# Editing a nanobody against a Vibrio Gfo/Idh/MocA family oxidoreductase

Target, the Vibrio oxidoreductase (possibly one domain of it): MIKWGVIGPGRIAHNFARGISVTKDAVIHAVASRNKQRAQQFADEYRIATVYGDYQALTQDHDIDIIYIATPHAFHYEQA

Starting nanobody, numbered sequentially along the chain: EVQLVESGGGLVQAGGSLRLSCVASGIDIEGELLAWYRQPPGNERDWVATIVALITLYADSVKGRFTVSRDNAKNTLYLQMNSLEPEDTATYYCWDDDGDIWGQGTLVTVSS

Computed backbone of the complex, before any changes:
Amino acid sequence: MIKWGVIGPGRIAHNFARGISVTKDAVIHAVASRNKQRAQQFADEYRIATVYGDYQALTQDHDIDIIYIATPHAFHYEQA
Amino acid sequence: EVQLVESGGGLVQAGGSLRLSCVASGIDIEGELLAWYRQPPGNERDWVATIVALITLYADSVKGRFTVSRDNAKNTLYLQMNSLEPEDTATYYCWDDDGDIWGQGTLVTVSS
Repeated sequence: MIKWGVIGPGRIAHNFARGISVTKDAVIHAVASRNKQRAQQFADEYRIATVYGDYQALTQDHDIDIIYIATPHAFHYEQA
Repeated sequence: EVQLVESGGGLVQAGGSLRLSCVASGIDIEGELLAWYRQPPGNERDWVATIVALITLYADSVKGRFTVSRDNAKNTLYLQMNSLEPEDTATYYCWDDDGDIWGQGTLVTVSS
């Protein structure tokens, strides 16, 4: 089970979350935004258990295997 | 109102260095998801570098030559560009995720 963290829950992140929701071996464990209400709304929509209002807190979550960084040119960061 | 203003661009010889600055107002850059992009003449805007928390990421074409950083006290994002090549010629933009805000850009021209 691959556990994803999502940074920047905007339009591009919604496309990513929909893709993960139909995948058996992956889940979104956490989402972060400087706007915690925006992060909570994203989490409620995709049933994400953990919400951070601080990006550093998400990057320190050891239950996350890989971070999806939702920018205009989306990128991901693998945790060691 | 959030505003980003890039500066530091100019004409430089191949192999040279420049440091770009992106001064933010209306937002505290500490803890933000920030990035640098560039648009070569006649081409689409390309990603250059991203900084969020303690993570820095670079496009393969600039890795090892460019360094993104921020100075929270000055509310400024930097891009240190070393070993510049003619293909680095572009207008450079900074970007902030939360407001989806772009700066106006600063032109970098690298001559051979």

All structures and binding outcomes described here were computed, and none was measured.

## Round 1: A53V

With A53V in place, predicted binding was stronger than for the starting design. In CDR2, Ala53 had rested against target Gln56. Valine kept that contact and also reached target Tyr55, so its extra carbons probably covered more of this helix. Elsewhere, binder Asp98 gained hydrogen bonds to target Tyr55 and the Arg34 backbone, while binder Leu33 and Trp95 left target Thr71. The variant became the current lead.

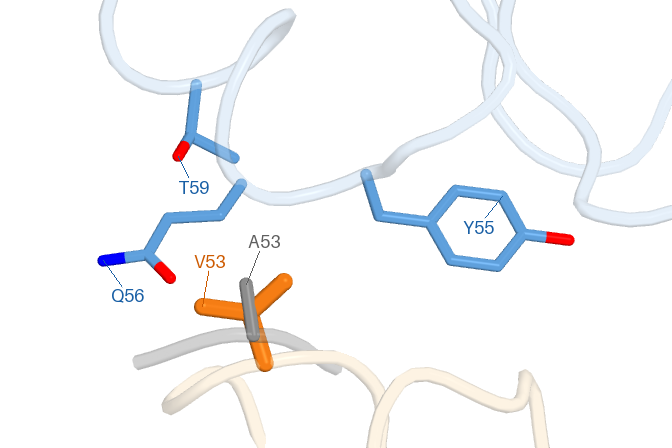
A53V near target Tyr55, Gln56 and Thr59, with the old side chain in gray, the new one in orange and target residues in blue. Here and below, any dashes link polar atoms that lie close in one sampled model; a bond that most other predictions lack is treated as absent in the text.

## Round 2: D97F

The binder bearing D97F was predicted to engage the target more tightly than the current lead. Asp97, in CDR3, had formed a salt bridge with target Arg38, whereas phenylalanine lay against target Gly8 and Pro9. Glycine leaves its backbone accessible to a flat ring, and this packing apparently outweighed the lost charge pair. The edit was carried forward.

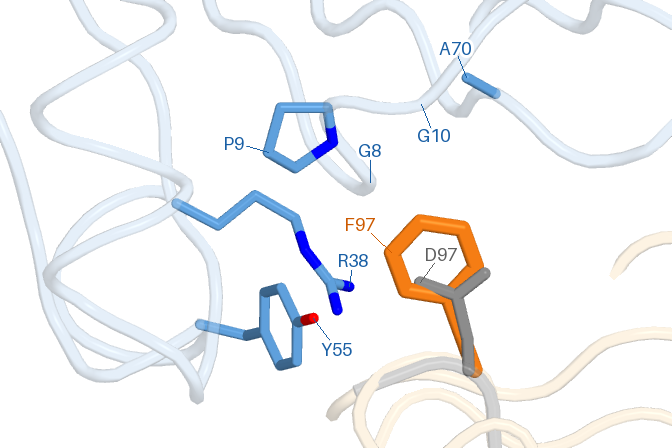
D97F with target Gly8, Pro9 and Arg38.

## Round 3: L33F, I55V and F97A

Computationally, the binder carrying L33F, I55V and F97A bound less well than the current lead. In CDR1, Phe33 added target Ile7, Gly8 and Thr71 to leucine's contact with target Tyr55. In CDR2, Val55 retained isoleucine's partners, target Ile69 and Tyr77. Ala97, however, gave up Gly8 and Pro9 and only grazed target Arg38. Losing the ring was a plausible cost, but the edits were not separated. None was kept.

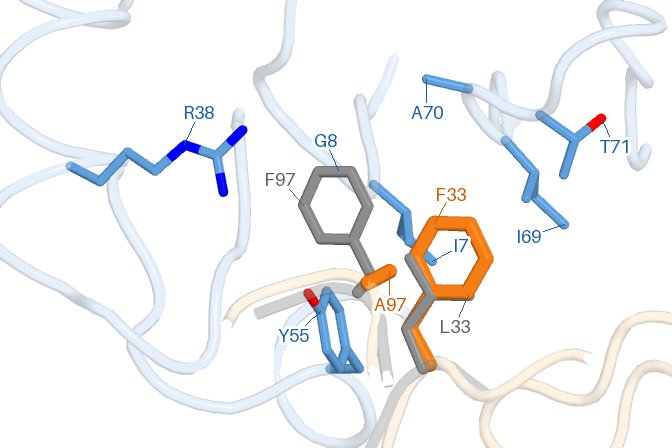
L33F and F97A with target Ile7, Gly8, Arg38, Tyr55 and Thr71.

## Round 4: T50F

Binding was modelled for T50F, which weakened it relative to the current lead. Thr50, in CDR2, had touched target Thr71, and phenylalanine added target Phe75. Yet binder Ile55 and Leu57 both lost target Ile69, and framework Tyr37 lost target Pro72. The bulky ring may have disturbed the fit of its neighbours. Thr50 stayed.

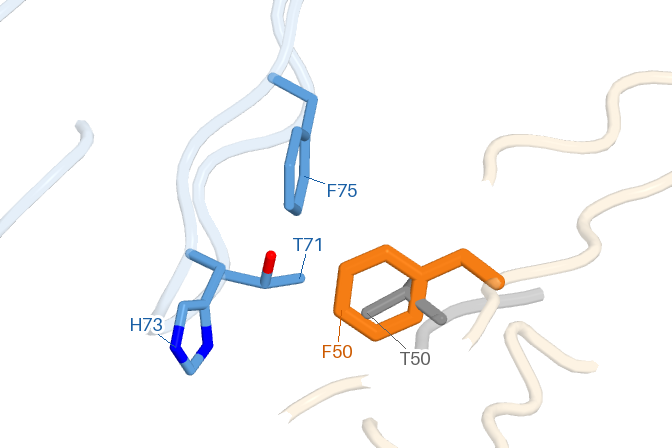
T50F with target Thr71, His73 and Phe75.

## Round 5: T50S, I55Y and F97L

After T50S, I55Y and F97L, the binder was expected to bind more loosely than the current lead. The binder's new Tyr55 extended beyond target Ile69 and Tyr77 to Thr59 and Ile67. The other edits thinned the packing: Ser50 only brushed target Thr71, and Leu97 replaced the ring's fit on Gly8 and Pro9 with glancing contacts. No single edit could be blamed, and all three were dropped.

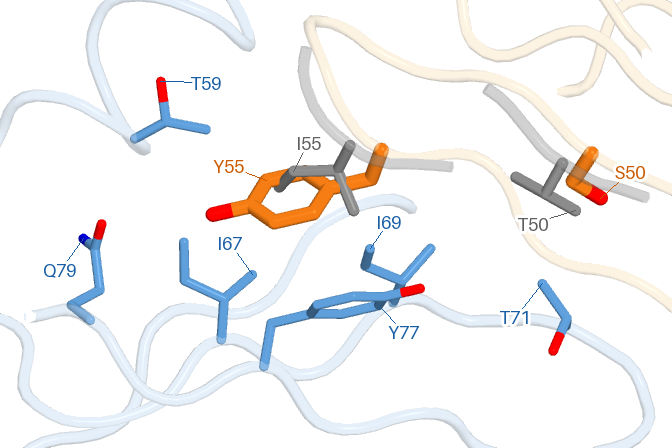
I55Y and T50S with target Thr59, Ile67, Ile69, Thr71 and Tyr77.

## Round 6: F97V

With F97V in place, computed binding was weaker than for the current lead. Valine met target Thr71 instead of Gly8 and Pro9, and binder Asp98 lost its hydrogen bond to the target Arg34 backbone. A short, branched side chain seemed unable to cover the glycine loop as a ring could, despite being hydrophobic. Phe97 was retained.

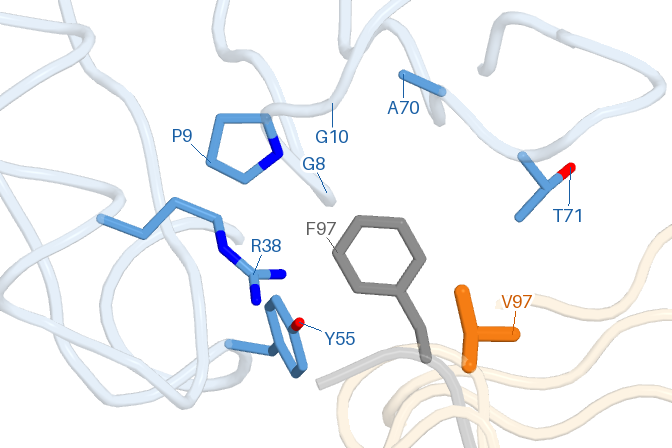
F97V with target Gly8, Pro9 and Thr71.

## Round 7: E32H

The binder bearing E32H was predicted to engage the target about as tightly as the current lead. Glu32, in CDR1, had formed a salt bridge with target Arg34, while histidine only skimmed Arg34 and target Tyr55. The charge pair therefore appeared dispensable, perhaps because water competes well for such charged groups. With no gain, Glu32 stayed.

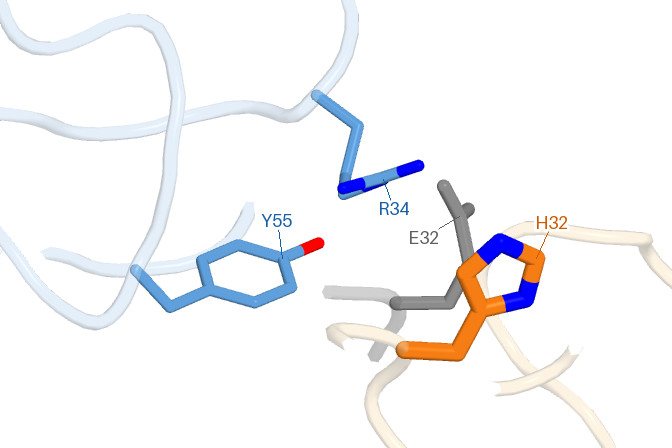
E32H with target Arg34 and Tyr55.

## Round 8: L57I

Computationally, the binder carrying L57I bound comparably to the current lead. Both side chains at this CDR2 position lay against target Ile69 and Phe75. Moving the branch point preserved size and hydrophobicity, and the site seemed indifferent to it. The edit was not adopted.

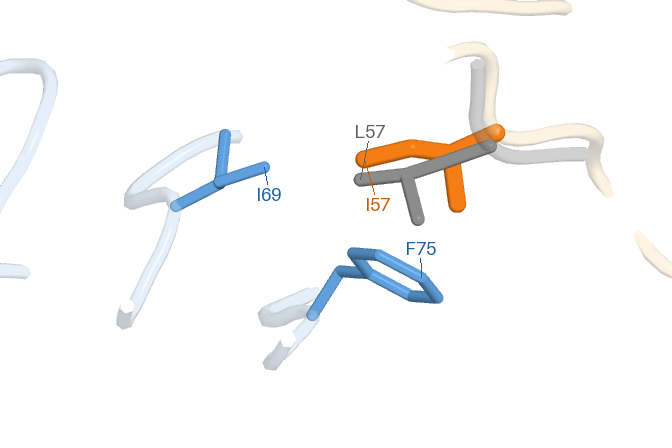
L57I with target Ile69 and Phe75.

## Round 9: Y58D

Binding was modelled for Y58D, which neither helped nor hurt it relative to the current lead. Tyr58, in CDR2, had only brushed target Phe75, and aspartate made no lasting contact. The position probably lay too far out for even this drastic chemical change to matter. The current lead stood.

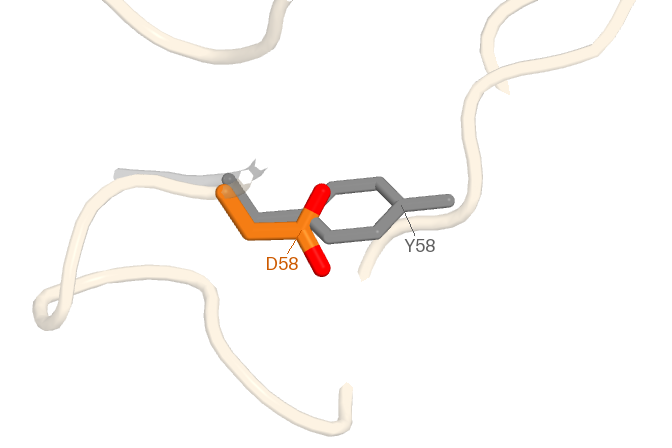
Y58D, with no target residue close enough to be drawn.

## Round 10: V53S

After V53S, the binder was expected to bind much as the current lead did. In that lead, Val53 touched target Tyr55, Gln56 and Thr59. Serine lost Tyr55 but kept the others and formed a hydrogen bond to Thr59. Nearby, binder Tyr37 exchanged target Pro72 for a hydrogen bond to His73. Polar contacts may have compensated for the reduced packing. Val53 was kept.

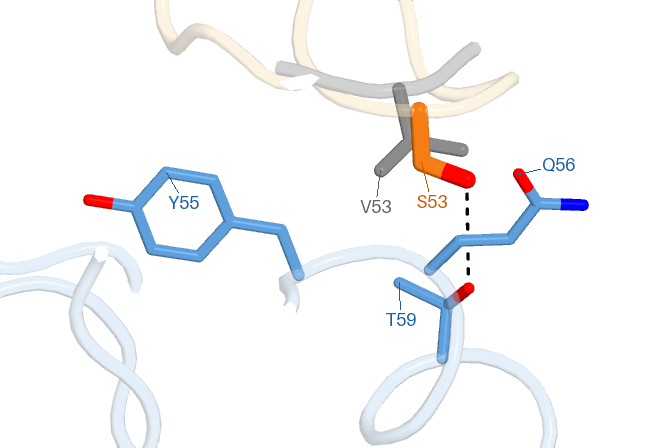
V53S with target Tyr55, Gln56 and Thr59.

## Round 11: F97H

With F97H in place, predicted binding was about the same as for the current lead. Histidine lost target Pro9 but still lay against Gly8 and formed a hydrogen bond to its backbone. Since histidine matched phenylalanine where valine had not, a flat ring probably mattered more than hydrophobicity alone. Phe97 remained.

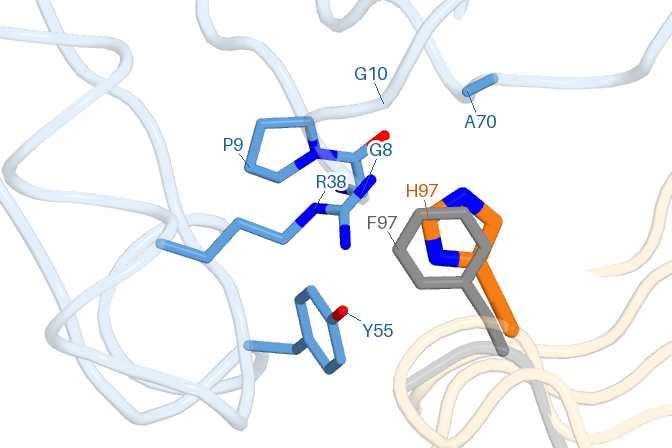
F97H with target Gly8 and Pro9.

## Round 12: L54Y

The binder bearing L54Y was predicted to engage the target more tightly than the current lead. Leu54, in CDR2, had no persistent target contact, and tyrosine made only marginal contact with target Thr59. Its longer reach may have helped, but so faint a contact did not explain the gain. The edit was carried forward.

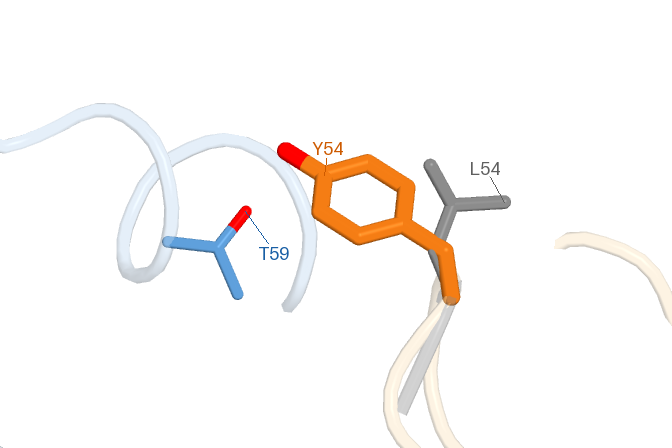
L54Y with target Thr59.

## Round 13: L57N

Computationally, the binder carrying L57N bound better than the current lead. Asparagine gave up leucine's contact with target Ile69 but stayed on Phe75. Binder Thr50 and Ile55 also moved onto Phe75, leaving target Thr71 and Ile69 respectively, while binder Leu33 gained Thr71. The polar residue may have let CDR2 settle around Phe75 in a way that leucine and isoleucine had not. This variant became the current lead.

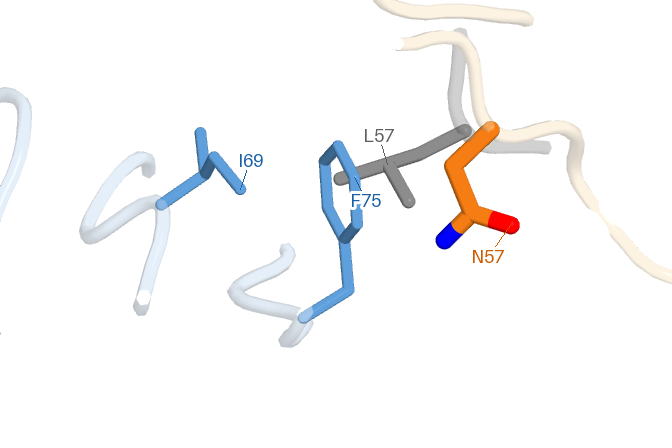
L57N with target Ile69 and Phe75.

## Round 14: G31L, L33V and G99N

Binding was modelled for G31L, L33V and G99N together, which strengthened it relative to the current lead. In CDR1, Gly31 had only grazed target Arg34 and Tyr55. Leucine lay against Arg34, whose long side chain offers a nonpolar stretch, and made a backbone hydrogen bond to it. Val33 kept target Tyr55 but released Thr71. Position 99, in CDR3, had no stable contact before or after, while binder Phe97 gained target Pro72. The credit could not be divided, and all three edits were kept.

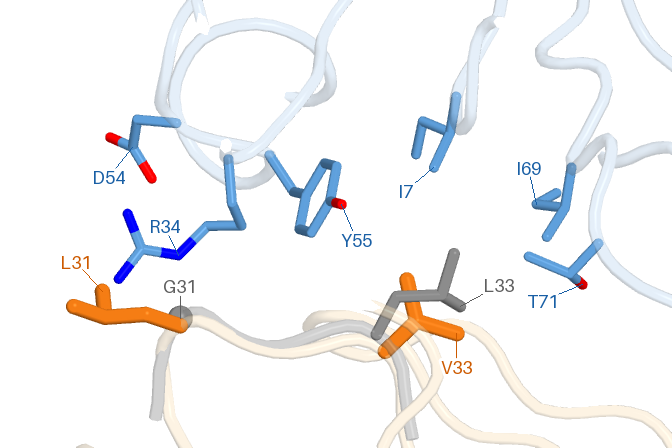
L33V and G31L with target Arg34, Tyr55 and Thr71.

## Round 15: F97L

After F97L, the binder was expected to bind more loosely than the current lead. Phe97 by then spanned target Gly8, Thr71 and Pro72, of which leucine kept only Thr71. New hydrogen bonds from binder Asp98 to target Ser33 and the Arg34 backbone did not make up the difference. As with valine, an aliphatic side chain seemed a poor substitute for a ring, so Phe97 stayed.

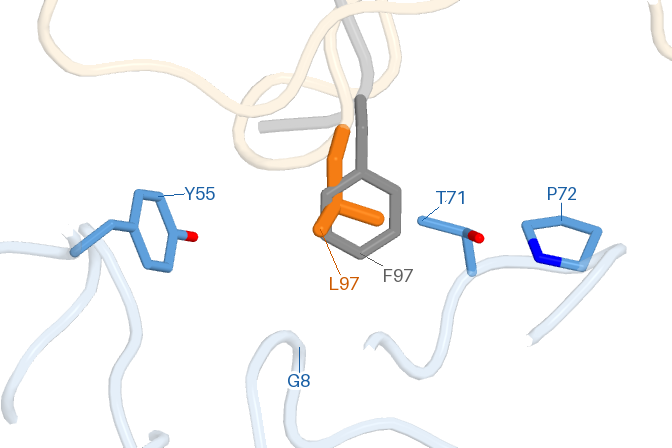
F97L with target Gly8, Thr71 and Pro72.

## Round 16: I55Y, T56I and F97R

With I55Y, T56I and F97R in place, predicted binding was far weaker than for the current lead. Beforehand, binder Ile55 had rested on target Phe75 and Tyr77, Thr56 had brushed Phe75, and Phe97 had covered Gly8, Thr71 and Pro72. The variant could not be placed reliably on the target, so its contacts were unknown. Arginine at 97 removed the ring and might have been repelled by target Arg34 and Arg38, but no edit was isolated. All three were discarded.

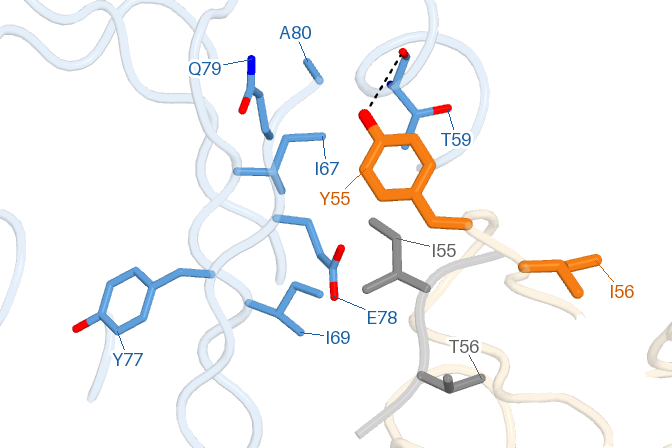
I55Y and T56I with target Thr59, Ile67, Ile69 and Tyr77.

## The final design

The best design overall came from round 14 and carried G31L, L33V, A53V, L54Y, L57N, D97F and G99N. It was predicted to bind far better than the starting nanobody, with a confidently modelled interface.

Final sequence: EVQLVESGGGLVQAGGSLRLSCVASGIDIELEVLAWYRQPPGNERDWVATIVVYITNYADSVKGRFTVSRDNAKNTLYLQMNSLEPEDTATYYCWDFDNDIWGQGTLVTVSS

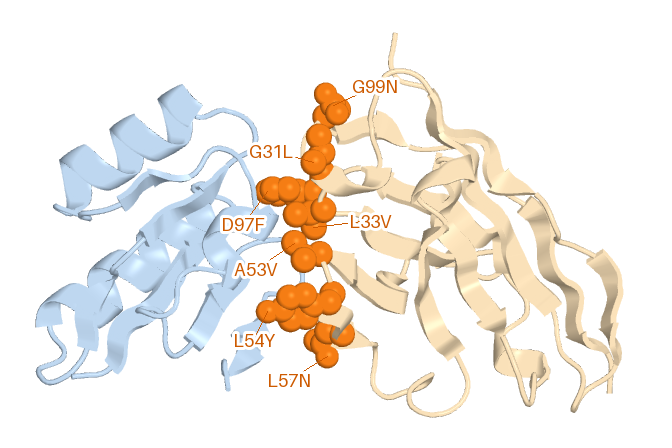
The whole final complex, with the target in pale blue, the binder in pale orange and the side chains that differ from the start as orange spheres.

## What this target wants from a binder

The predictions favored a flat aromatic ring at binder position 97, covering target Gly8 and, in the final complex, Thr71 and Pro72. Phenylalanine and histidine served about equally, while aspartate, valine and leucine fared worse.

In CDR2, they favored valine or serine at 53, against the target helix bearing Tyr55, Gln56 and Thr59. Tyrosine was preferred to leucine at 54, and in the final complex it lay against target Thr59 and Tyr77 and hydrogen bonded to Gln79. Asparagine was preferred at 57, joining binder Thr50 and Ile55 around target Phe75. Binder Val52, Trp47 and Trp95 supplied further nonpolar packing but were never varied.

Target Arg34 and Tyr55 were met by binder Leu31, Glu32, Val33 and Asp98, although Leu31 and Val33 were supported only as part of a combined change. The salt bridges from positions 32 and 97 appeared expendable, and position 58 tolerated a very different side chain.

The predictions argued against phenylalanine at 50 and against losing the ring at 97. Tyrosine at binder position 55 appeared only in losing combinations that also removed that ring, so its own effect remained unresolved.